Designing a minibinder against Thalassobaculum CheW

This site on the purine-binding chemotaxis protein CheW from Thalassobaculum poses a problem of mixed chemistry. Hydrophobic side chains, many of them on loops, lie among charged groups and exposed backbone, so a binder has to cover the nonpolar surface without leaving polar atoms stranded. All structures and outcomes here are computed predictions of binding, and none is a measurement.

Target sequence: MNALTPQASDTGNAMTLADVVQFVTVKVGKQSFGIPVLDVEDIIGPQPVTRVPLSLPVIRGSLNLRGRIVTAVDLRTRLSMPKSESDHHMNVVVEYKGDLYSLVVDEVGDVLNIHDASIDPHPATMSAKLREVSNGIHKLDGELLVLLDVSEILTF

Starting minibinder, 79 residues: NRSDYNVESLATPEVLEKLSEEDRKKVEELVEKFRNGEMSNEEAYLKVLDVIIEGTKGDPGIARVYRVFKKHAEEAFAQ

Computed backbone of the complex, before any changes:
């Protein structure tokens, strides 16, 4: 009566596939980060931001994405990184607790498939700020990709 | 972080410019209650945000950001 048994053929690869998480790579300053693809609603080029005067500098203001209001987050400020020398910005749009945010980054790169086993713990030299908002690192071609936790980024 | 949400930081000249005279008076009264110890920072902060949200409803983009900011303040105060 095993005619319908999902076959069993196999096995270790199924576990490997189940343990892959996709990340879009971004750069902020000289540091590369991964943002989980499942958190990303959209990736768009530079957009006008309407400034909103607030006491917290991490919020830049609002932008309009095809009729939807998006809160722009200054990721450099959130991560305590130096001000940008360039006007070149990309917007990684995420949803968190029912609201849309743009994580403003310098560049957007490729999507990577990262296996859980290749996610390393934070190095002892990693700043407390990055450790606070990261789930670990991934080693890529001689540099470290810091894997961001969007919910922690947006807990400010 | 709860300490990042200080009511006096909200009532800046730039914010007050966007409000009617009536709403500016409401904000000033709430800040004064906080200064006099009649109201906690948390209560005053959220009440001032409510005045600002209502006072900016003519600009939905701006009002939306203040509503989002209120949610973050509420989360910080709930910790």
């Amino acid at each position: 009566m095993n005619a319908l048994t999902p076959q069993a053929s196999d096995t270790g690869n199924a576990m490997t596939l189940a343990d892959v998480v996709q990340f879009v790579t971004v750069k902020v300053g000289k540091q590369s980060f991964g943002i989980p693809v499942l958190d990303v609603e959209d990736i768009i080029g530079p957009q006008p931001v309407t400034r909103v005067p607030l006491s917290l500098p991490v919020i830049r203001g609002s932008l309009n994405l095809r009729g939807r209001i998006v809160t722009a987050v200054d990721l450099r400020t959130r991560l305590s990184m130096p001000k940008s020398e360039s006007d070149h910005h990309m917007n990684v749009v995420v949803e968190y607790k029912g609201d849309l945010y743009s994580l403003v980054v310098d560049e957007v790169g490729d999507v990577l498939n990262i296996h859980d086993a290749s996610i390393d713990p934070h190095p002892a030299t990693m700043s407390a700020k990055l450790r606070e908002v990261s789930n670990g690192i991934h080693k890529l071609d001689g540099e470290l990709l810091v894997l961001l936790d969007v919910s922690e980024i947006l807990t400010f | 972080n709860r300490s990042d949400y200080n009511v006096e930081s909200l009532a800046t000249p730039e914010v007050l410019e966007k409000l009617s005279e009536e709403d500016r008076k409401k904000v000033e009264e709430l800040v004064e209650k906080f200064r006099n110890g009649e109201m906690s920072n948390e209560e005053a902060y959220l009440k001032v945000l409510d005045v600002i949200i209502e006072g900016t409803k003519g600009d939905p983009g701006i009002a939306r950001v203040y509503r989002v900011f209120k949610k973050h303040a509420e989360e910080a105060f709930a910790q």

The binder initially meets the target mainly through helix 4, with further contacts from helix 1 and the N-terminal loop. Each candidate makes one or more replacements in the working design, meaning the best design so far, and is compared with it.

Candidate 1. H72D replaces a helix 4 histidine that lies against the target's Tyr101 and Phe156 and hydrogen-bonds to Tyr101 and the Leu154 backbone. In this variant, the interaction with the target is predicted to be greatly weakened, so the starting design stays. No reliable binding arrangement emerges. Aspartate probably suits this spot poorly because it has no ring to set against the aromatics and cannot donate a hydrogen bond.

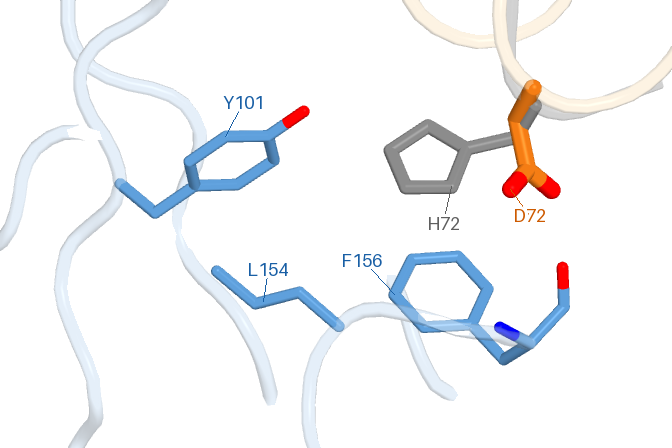
H72D, overlaid on the earlier design's pose, near the target's Tyr101, Leu154 and Phe156, with the old side chain gray, the new one orange and target residues blue. Each close-up shows one of several predicted models, with close polar atoms joined by dashes; the discussion ignores those that don't recur across predictions.

Candidate 2. Y5L changes an N-terminal loop tyrosine that rests on the target's Leu56 and Phe156 and hydrogen-bonds to the Phe156 backbone. The replacement seems to hurt predicted binding and is dropped. The binder's placement becomes uncertain. Leucine is still hydrophobic, but likely lacks the reach and the hydroxyl that let tyrosine serve both roles.

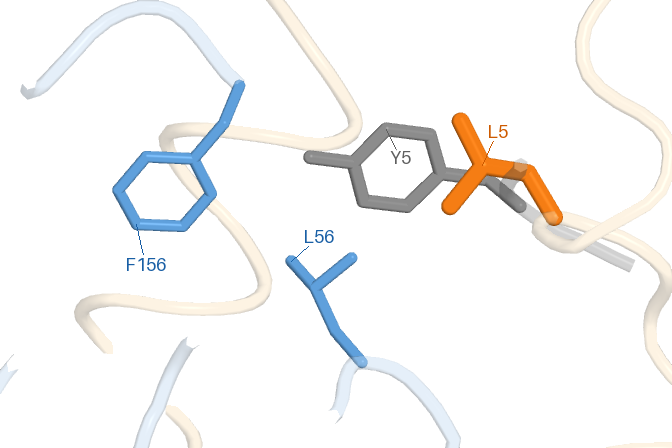
Y5L beside the target's Leu56 and Phe156.

Candidate 3. V15A/Y66F/K71R/E75L alters helices 1 and 4. The binder's Val15 touches the target's Pro53, and its Tyr66 covers Val52 and Leu54 while hydrogen-bonding to the Pro53 backbone. Binder residues Lys71 and Glu75 form salt bridges with the target's Asp99 and Lys97, respectively. The direction of predicted binding is downward, and the set is discarded. The modelled complex is too uncertain to read contacts from. Losing a hydroxyl, a charge pair or some nonpolar bulk could each contribute.

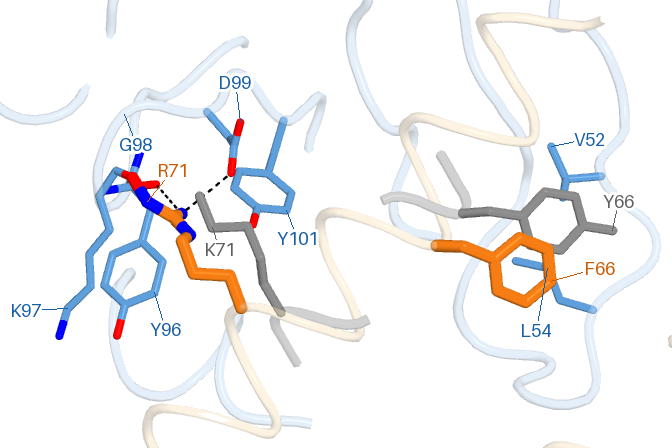
Y66F and K71R with target residues including Val52, Leu54, Lys97 and Asp99.

Candidate 4. Y45D replaces a helix 3 tyrosine that only grazes the target's Ser55. The computed interaction is much weaker in this variant, which is not kept. The binder finds no dependable position. So marginal a contact does not explain the loss; perhaps a small charged residue disturbs the binder's own packing.

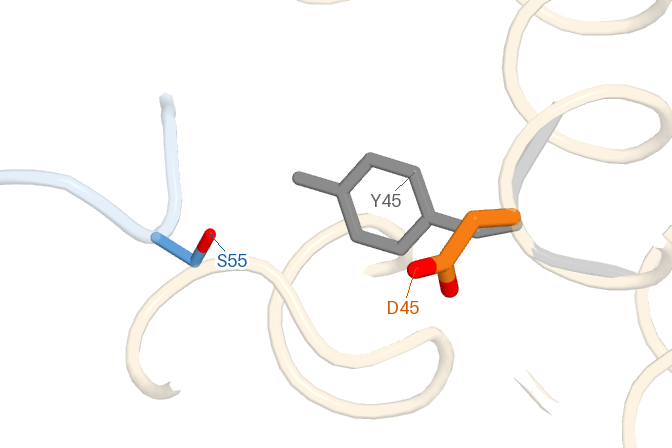
Y45D, superposed on the earlier design's pose, near the target's Ser55.

Candidate 5. N1D/R64N/V68S/F69R changes the first residue and three in helix 4. The binder's Asn1 brushes the target's Phe156, its Arg64 leans on Ile69, its Val68 meets Asp99 and Tyr101, and its Phe69 covers Leu54 and Leu56. The combination appears to harm predicted binding and is set aside. No trustworthy pose results. Putting serine and arginine where hydrophobic residues sat is a plausible cause, though no single replacement can be blamed.

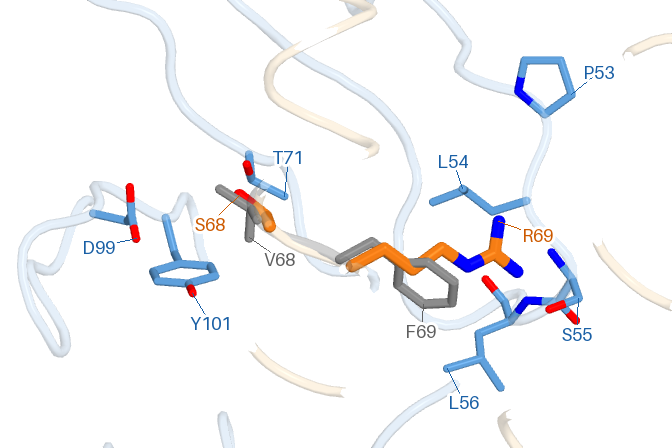
F69R and V68S, laid onto the earlier design's pose, with target residues including Leu54, Leu56, Asp99 and Tyr101.

Candidate 6. K71E reverses the charge of the helix 4 lysine paired with the target's Asp99. Predicted binding moves downward, so the lysine stays. The model cannot place this binder with confidence. The likely reason is that an attractive pair becomes two neighboring negative charges.

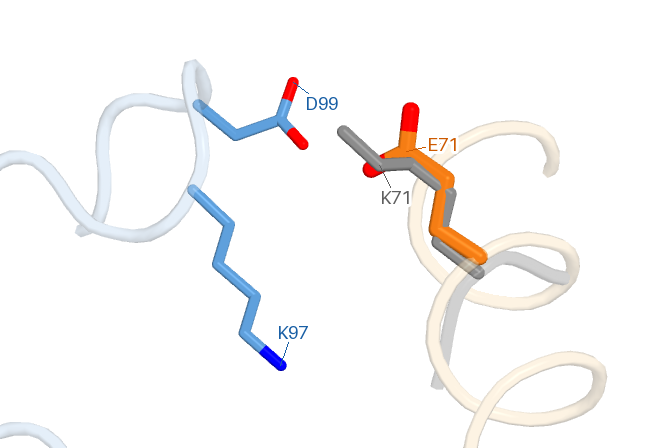
K71E near the target's Lys97 and Asp99.

Candidate 7. Y45F removes the hydroxyl from the helix 3 tyrosine at the edge of the target's Ser55. In this variant, the modelled interaction is greatly strengthened, and it becomes the working design. The binder's Phe45 makes no lasting target contact, while its Val65 gains one with the target's Gly61. These contacts hardly explain the size of the gain. Keeping the ring, which aspartate lacked, may support the fold, with a small shift in how helix 4 sits.

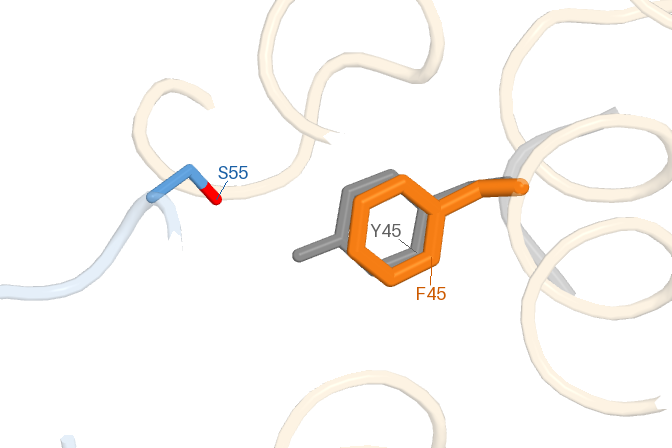
Y45F near the target's Ser55.

Candidate 8. N1D/V15A/I62A/H72N is spread across the binder. Its Asn1 now has no persistent contact, while its Val15 and Ile62 touch the target's Pro53 and Val52, respectively. Binder His72 hydrogen-bonds to the target's Tyr101 and Leu154 backbone and rests on Phe156. The set seems to hurt predicted binding severely and is dropped. No reliable complex is obtained. The result fits the earlier loss on replacing the histidine, but the two alanines also remove hydrophobic surface, so the cause is unresolved.

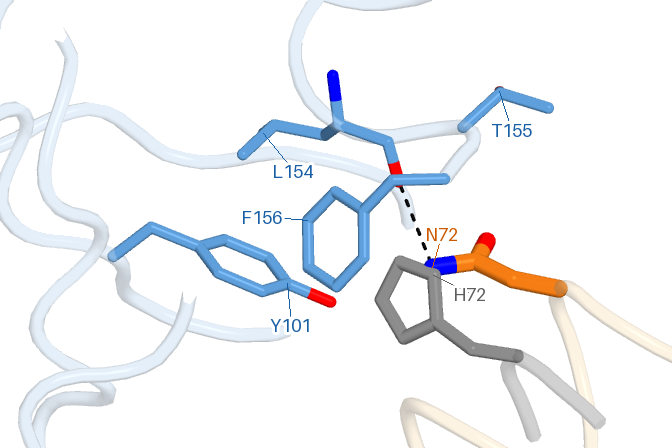
H72N among the target's Tyr101, Leu154, Thr155 and Phe156.

Candidate 9. F69V shrinks the helix 4 residue lying on the target's Leu54 and Leu56. Predicted binding moves sharply upward, and the replacement joins Y45F in the working design. The binder's Val69 still touches both leucines, although its Val65 loses contact with the target's Gly61. A compact hydrophobic group may cover this patch with less crowding than a phenyl ring.

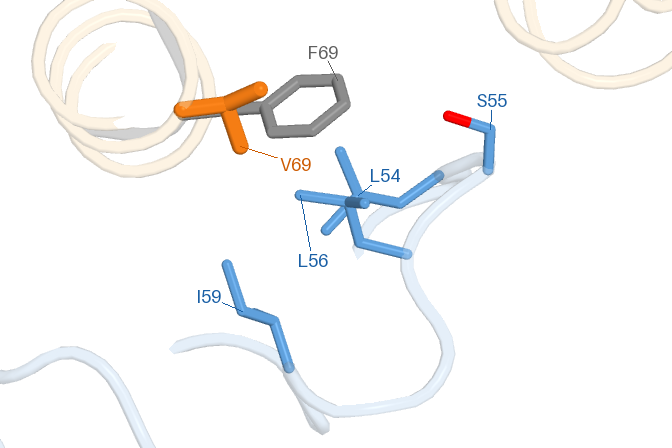
F69V with the target's Leu54, Ser55, Leu56 and Ile59.

Candidate 10. D59L replaces a binder loop aspartate that has no regular contact with the target. The interaction is predicted to weaken in this variant, so the aspartate is retained. Leucine makes no steady contact either, leaving the interface without an explanation. Aspartate just ahead of a helix often stabilizes its first turn, and may do so for helix 4.

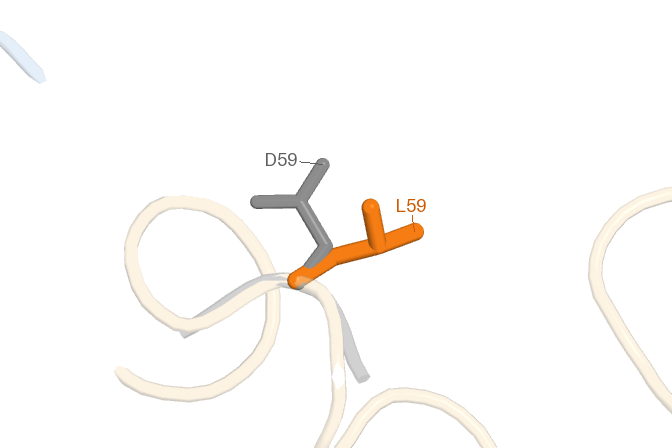
D59L, with no target residue close enough to be drawn.

Candidate 11. R64W replaces a helix 4 arginine that touches the target's Ile69 and, in the working design, forms a salt bridge with Asp99. The replacement seems not to matter for predicted binding and is not adopted. Tryptophan lies against both target residues. The binder's Val65 regains the target's Gly61, while its Val68 loses Asp99. Either the new packing offsets the lost bridge or that bridge contributes little.

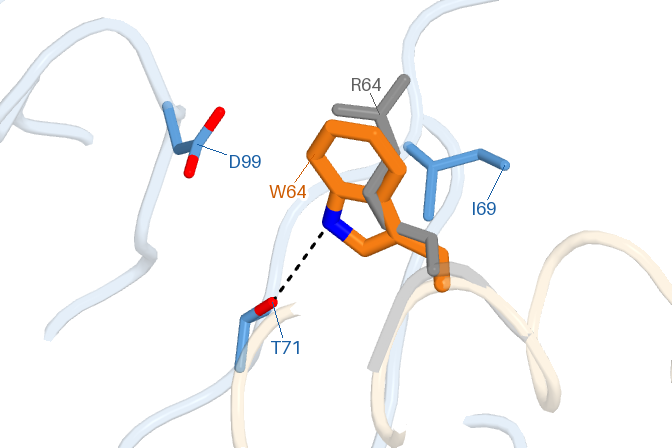
R64W beside the target's Ile69, Thr71 and Asp99.

Candidate 12. E14L changes a helix 1 glutamate that rests on the target's Pro53 and currently pairs with Arg51. The direction of predicted binding is steeply downward, and the glutamate stays. Leucine keeps the proline contact but cannot form the salt bridge, which suggests that charge matters more here than added hydrophobicity.

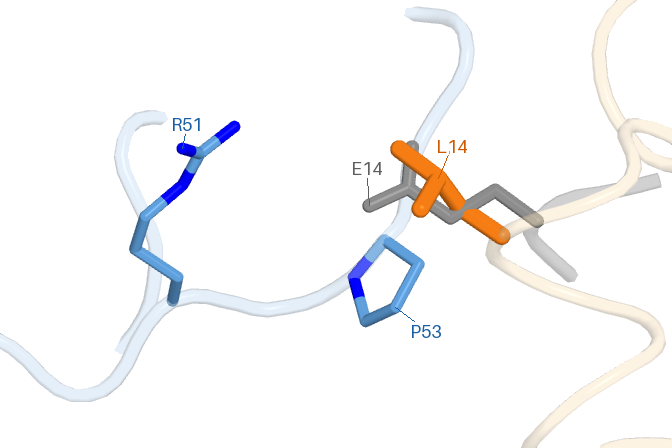
E14L near the target's Arg51 and Pro53.

Candidate 13. Y66R replaces the helix 4 tyrosine that covers the target's Val52 and Leu54 and hydrogen-bonds to the Pro53 backbone. In this variant, the computed interaction is greatly weakened, and the working design is unchanged. Arginine keeps the hydrogen bond but loses both nonpolar contacts. The binder's Lys18 also leaves the target's Pro53, while its Val65 picks up Ile59 and Thr71. The hydrogen bond alone appears insufficient without the ring's packing.

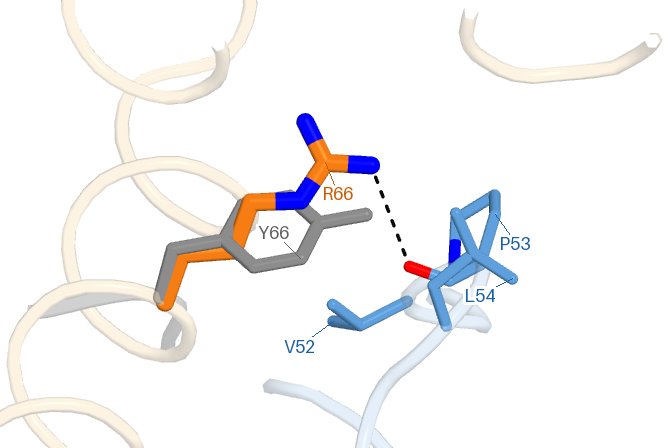
Y66R with the target's Val52, Pro53 and Leu54.

Candidate 14. R64M puts an uncharged, flexible chain in place of the binder arginine that contacts the target's Ile69 and Asp99. It seems to make no difference to predicted binding, so arginine remains. Methionine keeps only the Ile69 contact. Together with the tryptophan result, this suggests that this particular salt bridge is dispensable.

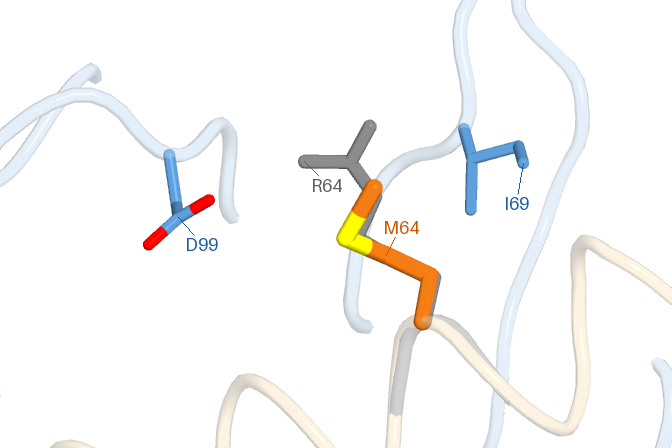
R64M beside the target's Ile69 and Asp99.

Candidate 15. D4Y/N6P/F45Y/R64H changes two N-terminal loop residues, restores the helix 3 tyrosine and revisits helix 4. The binder's Asp4 skims the target's Leu56, its Asn6 and Phe45 have no stable contacts, and its Arg64 meets Ile69 and Asp99. Predicted binding moves upward, and all four replacements enter the working design. Of the new residues, only His64 steadily touches the target, at Ile69. Elsewhere, the backbone of binder Asn1 now hydrogen-bonds to the target's Glu132, and binder Arg2 lies on Thr155 and hydrogen-bonds to the Phe156 backbone. The loop may be better organized, but no replacement can be credited alone. Phenylalanine at binder position 45 is evidently not required in this setting.

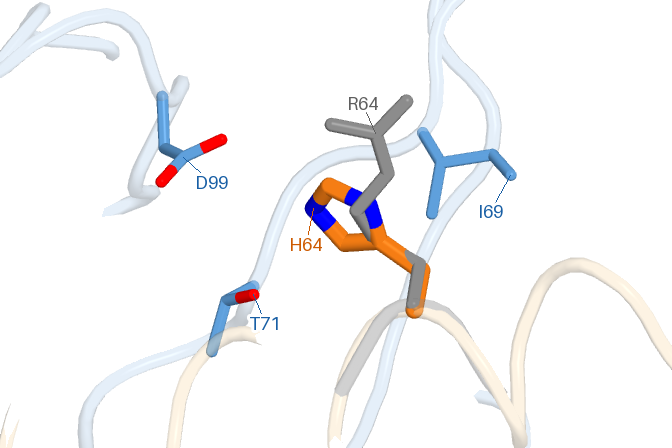
R64H near the target's Ile69, Thr71 and Asp99.

Candidate 16. H64N replaces the binder histidine now resting on the target's Ile69. In this variant, the modelled interaction is preserved, and histidine is kept. Asparagine holds the same contact, the binder's Arg67 gains a salt bridge with the target's Asp99, and its Lys71 gains a hydrogen bond to the Lys97 backbone. These additions bring no clear benefit, and the position again looks tolerant.

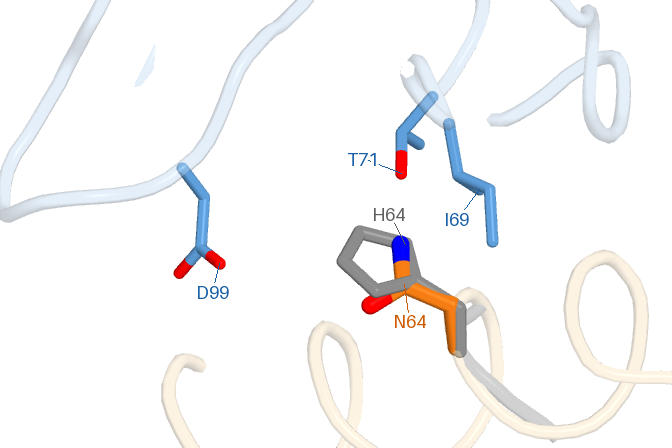
H64N near the target's Ile69, Thr71 and Asp99.

Candidate 17. G58E adds a side chain to a binder loop glycine with no sustained target contact. It seems not to affect predicted binding and is not carried forward. The glutamate also stays clear of the target, which probably explains the tolerance. The binder's His72 gains packing against the target's Tyr101, while its Val69 loses Leu56.

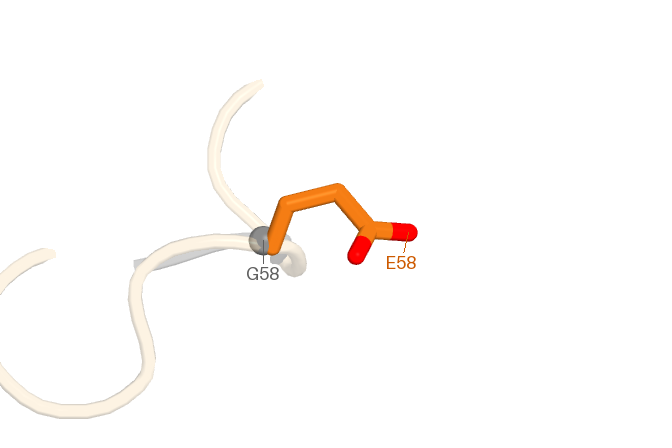
G58E, with no target residue within drawing range.

The best design overall is candidate 15, which differs from the start by D4Y/N6P/R64H/F69V. Its interface is modelled with confidence, and its predicted binding is far better than that of the starting design.

Final sequence: NRSYYPVESLATPEVLEKLSEEDRKKVEELVEKFRNGEMSNEEAYLKVLDVIIEGTKGDPGIAHVYRVVKKHAEEAFAQ

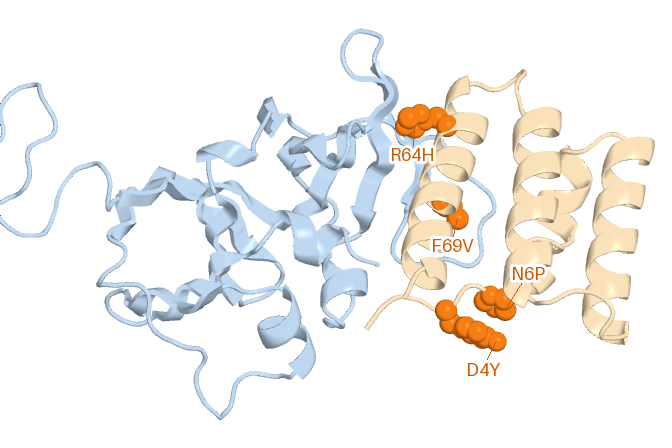
The whole final complex, with the target pale blue, the binder pale orange and side chains that differ from the start as orange spheres.

Against this target, the predictions favor well-fitted hydrophobic cover for the loop running from Val52 to Leu56. On the binder, that means a tyrosine ring at 66 and a compact valine at 69, accompanied by Val15, Ile62 and Val65, whose separate contributions are untested. Around the target's Tyr101, Leu154 and Phe156, they favor rings that also hydrogen-bond, as the binder's His72 and Tyr5 do.

At the edges, the predictions favor a positive residue at binder position 71, opposite the target's Asp99. They also favor glutamate at 14 near the target's Arg51, although that salt bridge is not among the final model's contacts. Binder position 64 accepts varied side chains that reach the target's Ile69. The changes to avoid are charged replacements for the rings at binder positions 45, 66 and 72, a negative charge at 71, and leucine in place of the binder's Tyr5, Glu14 or Asp59.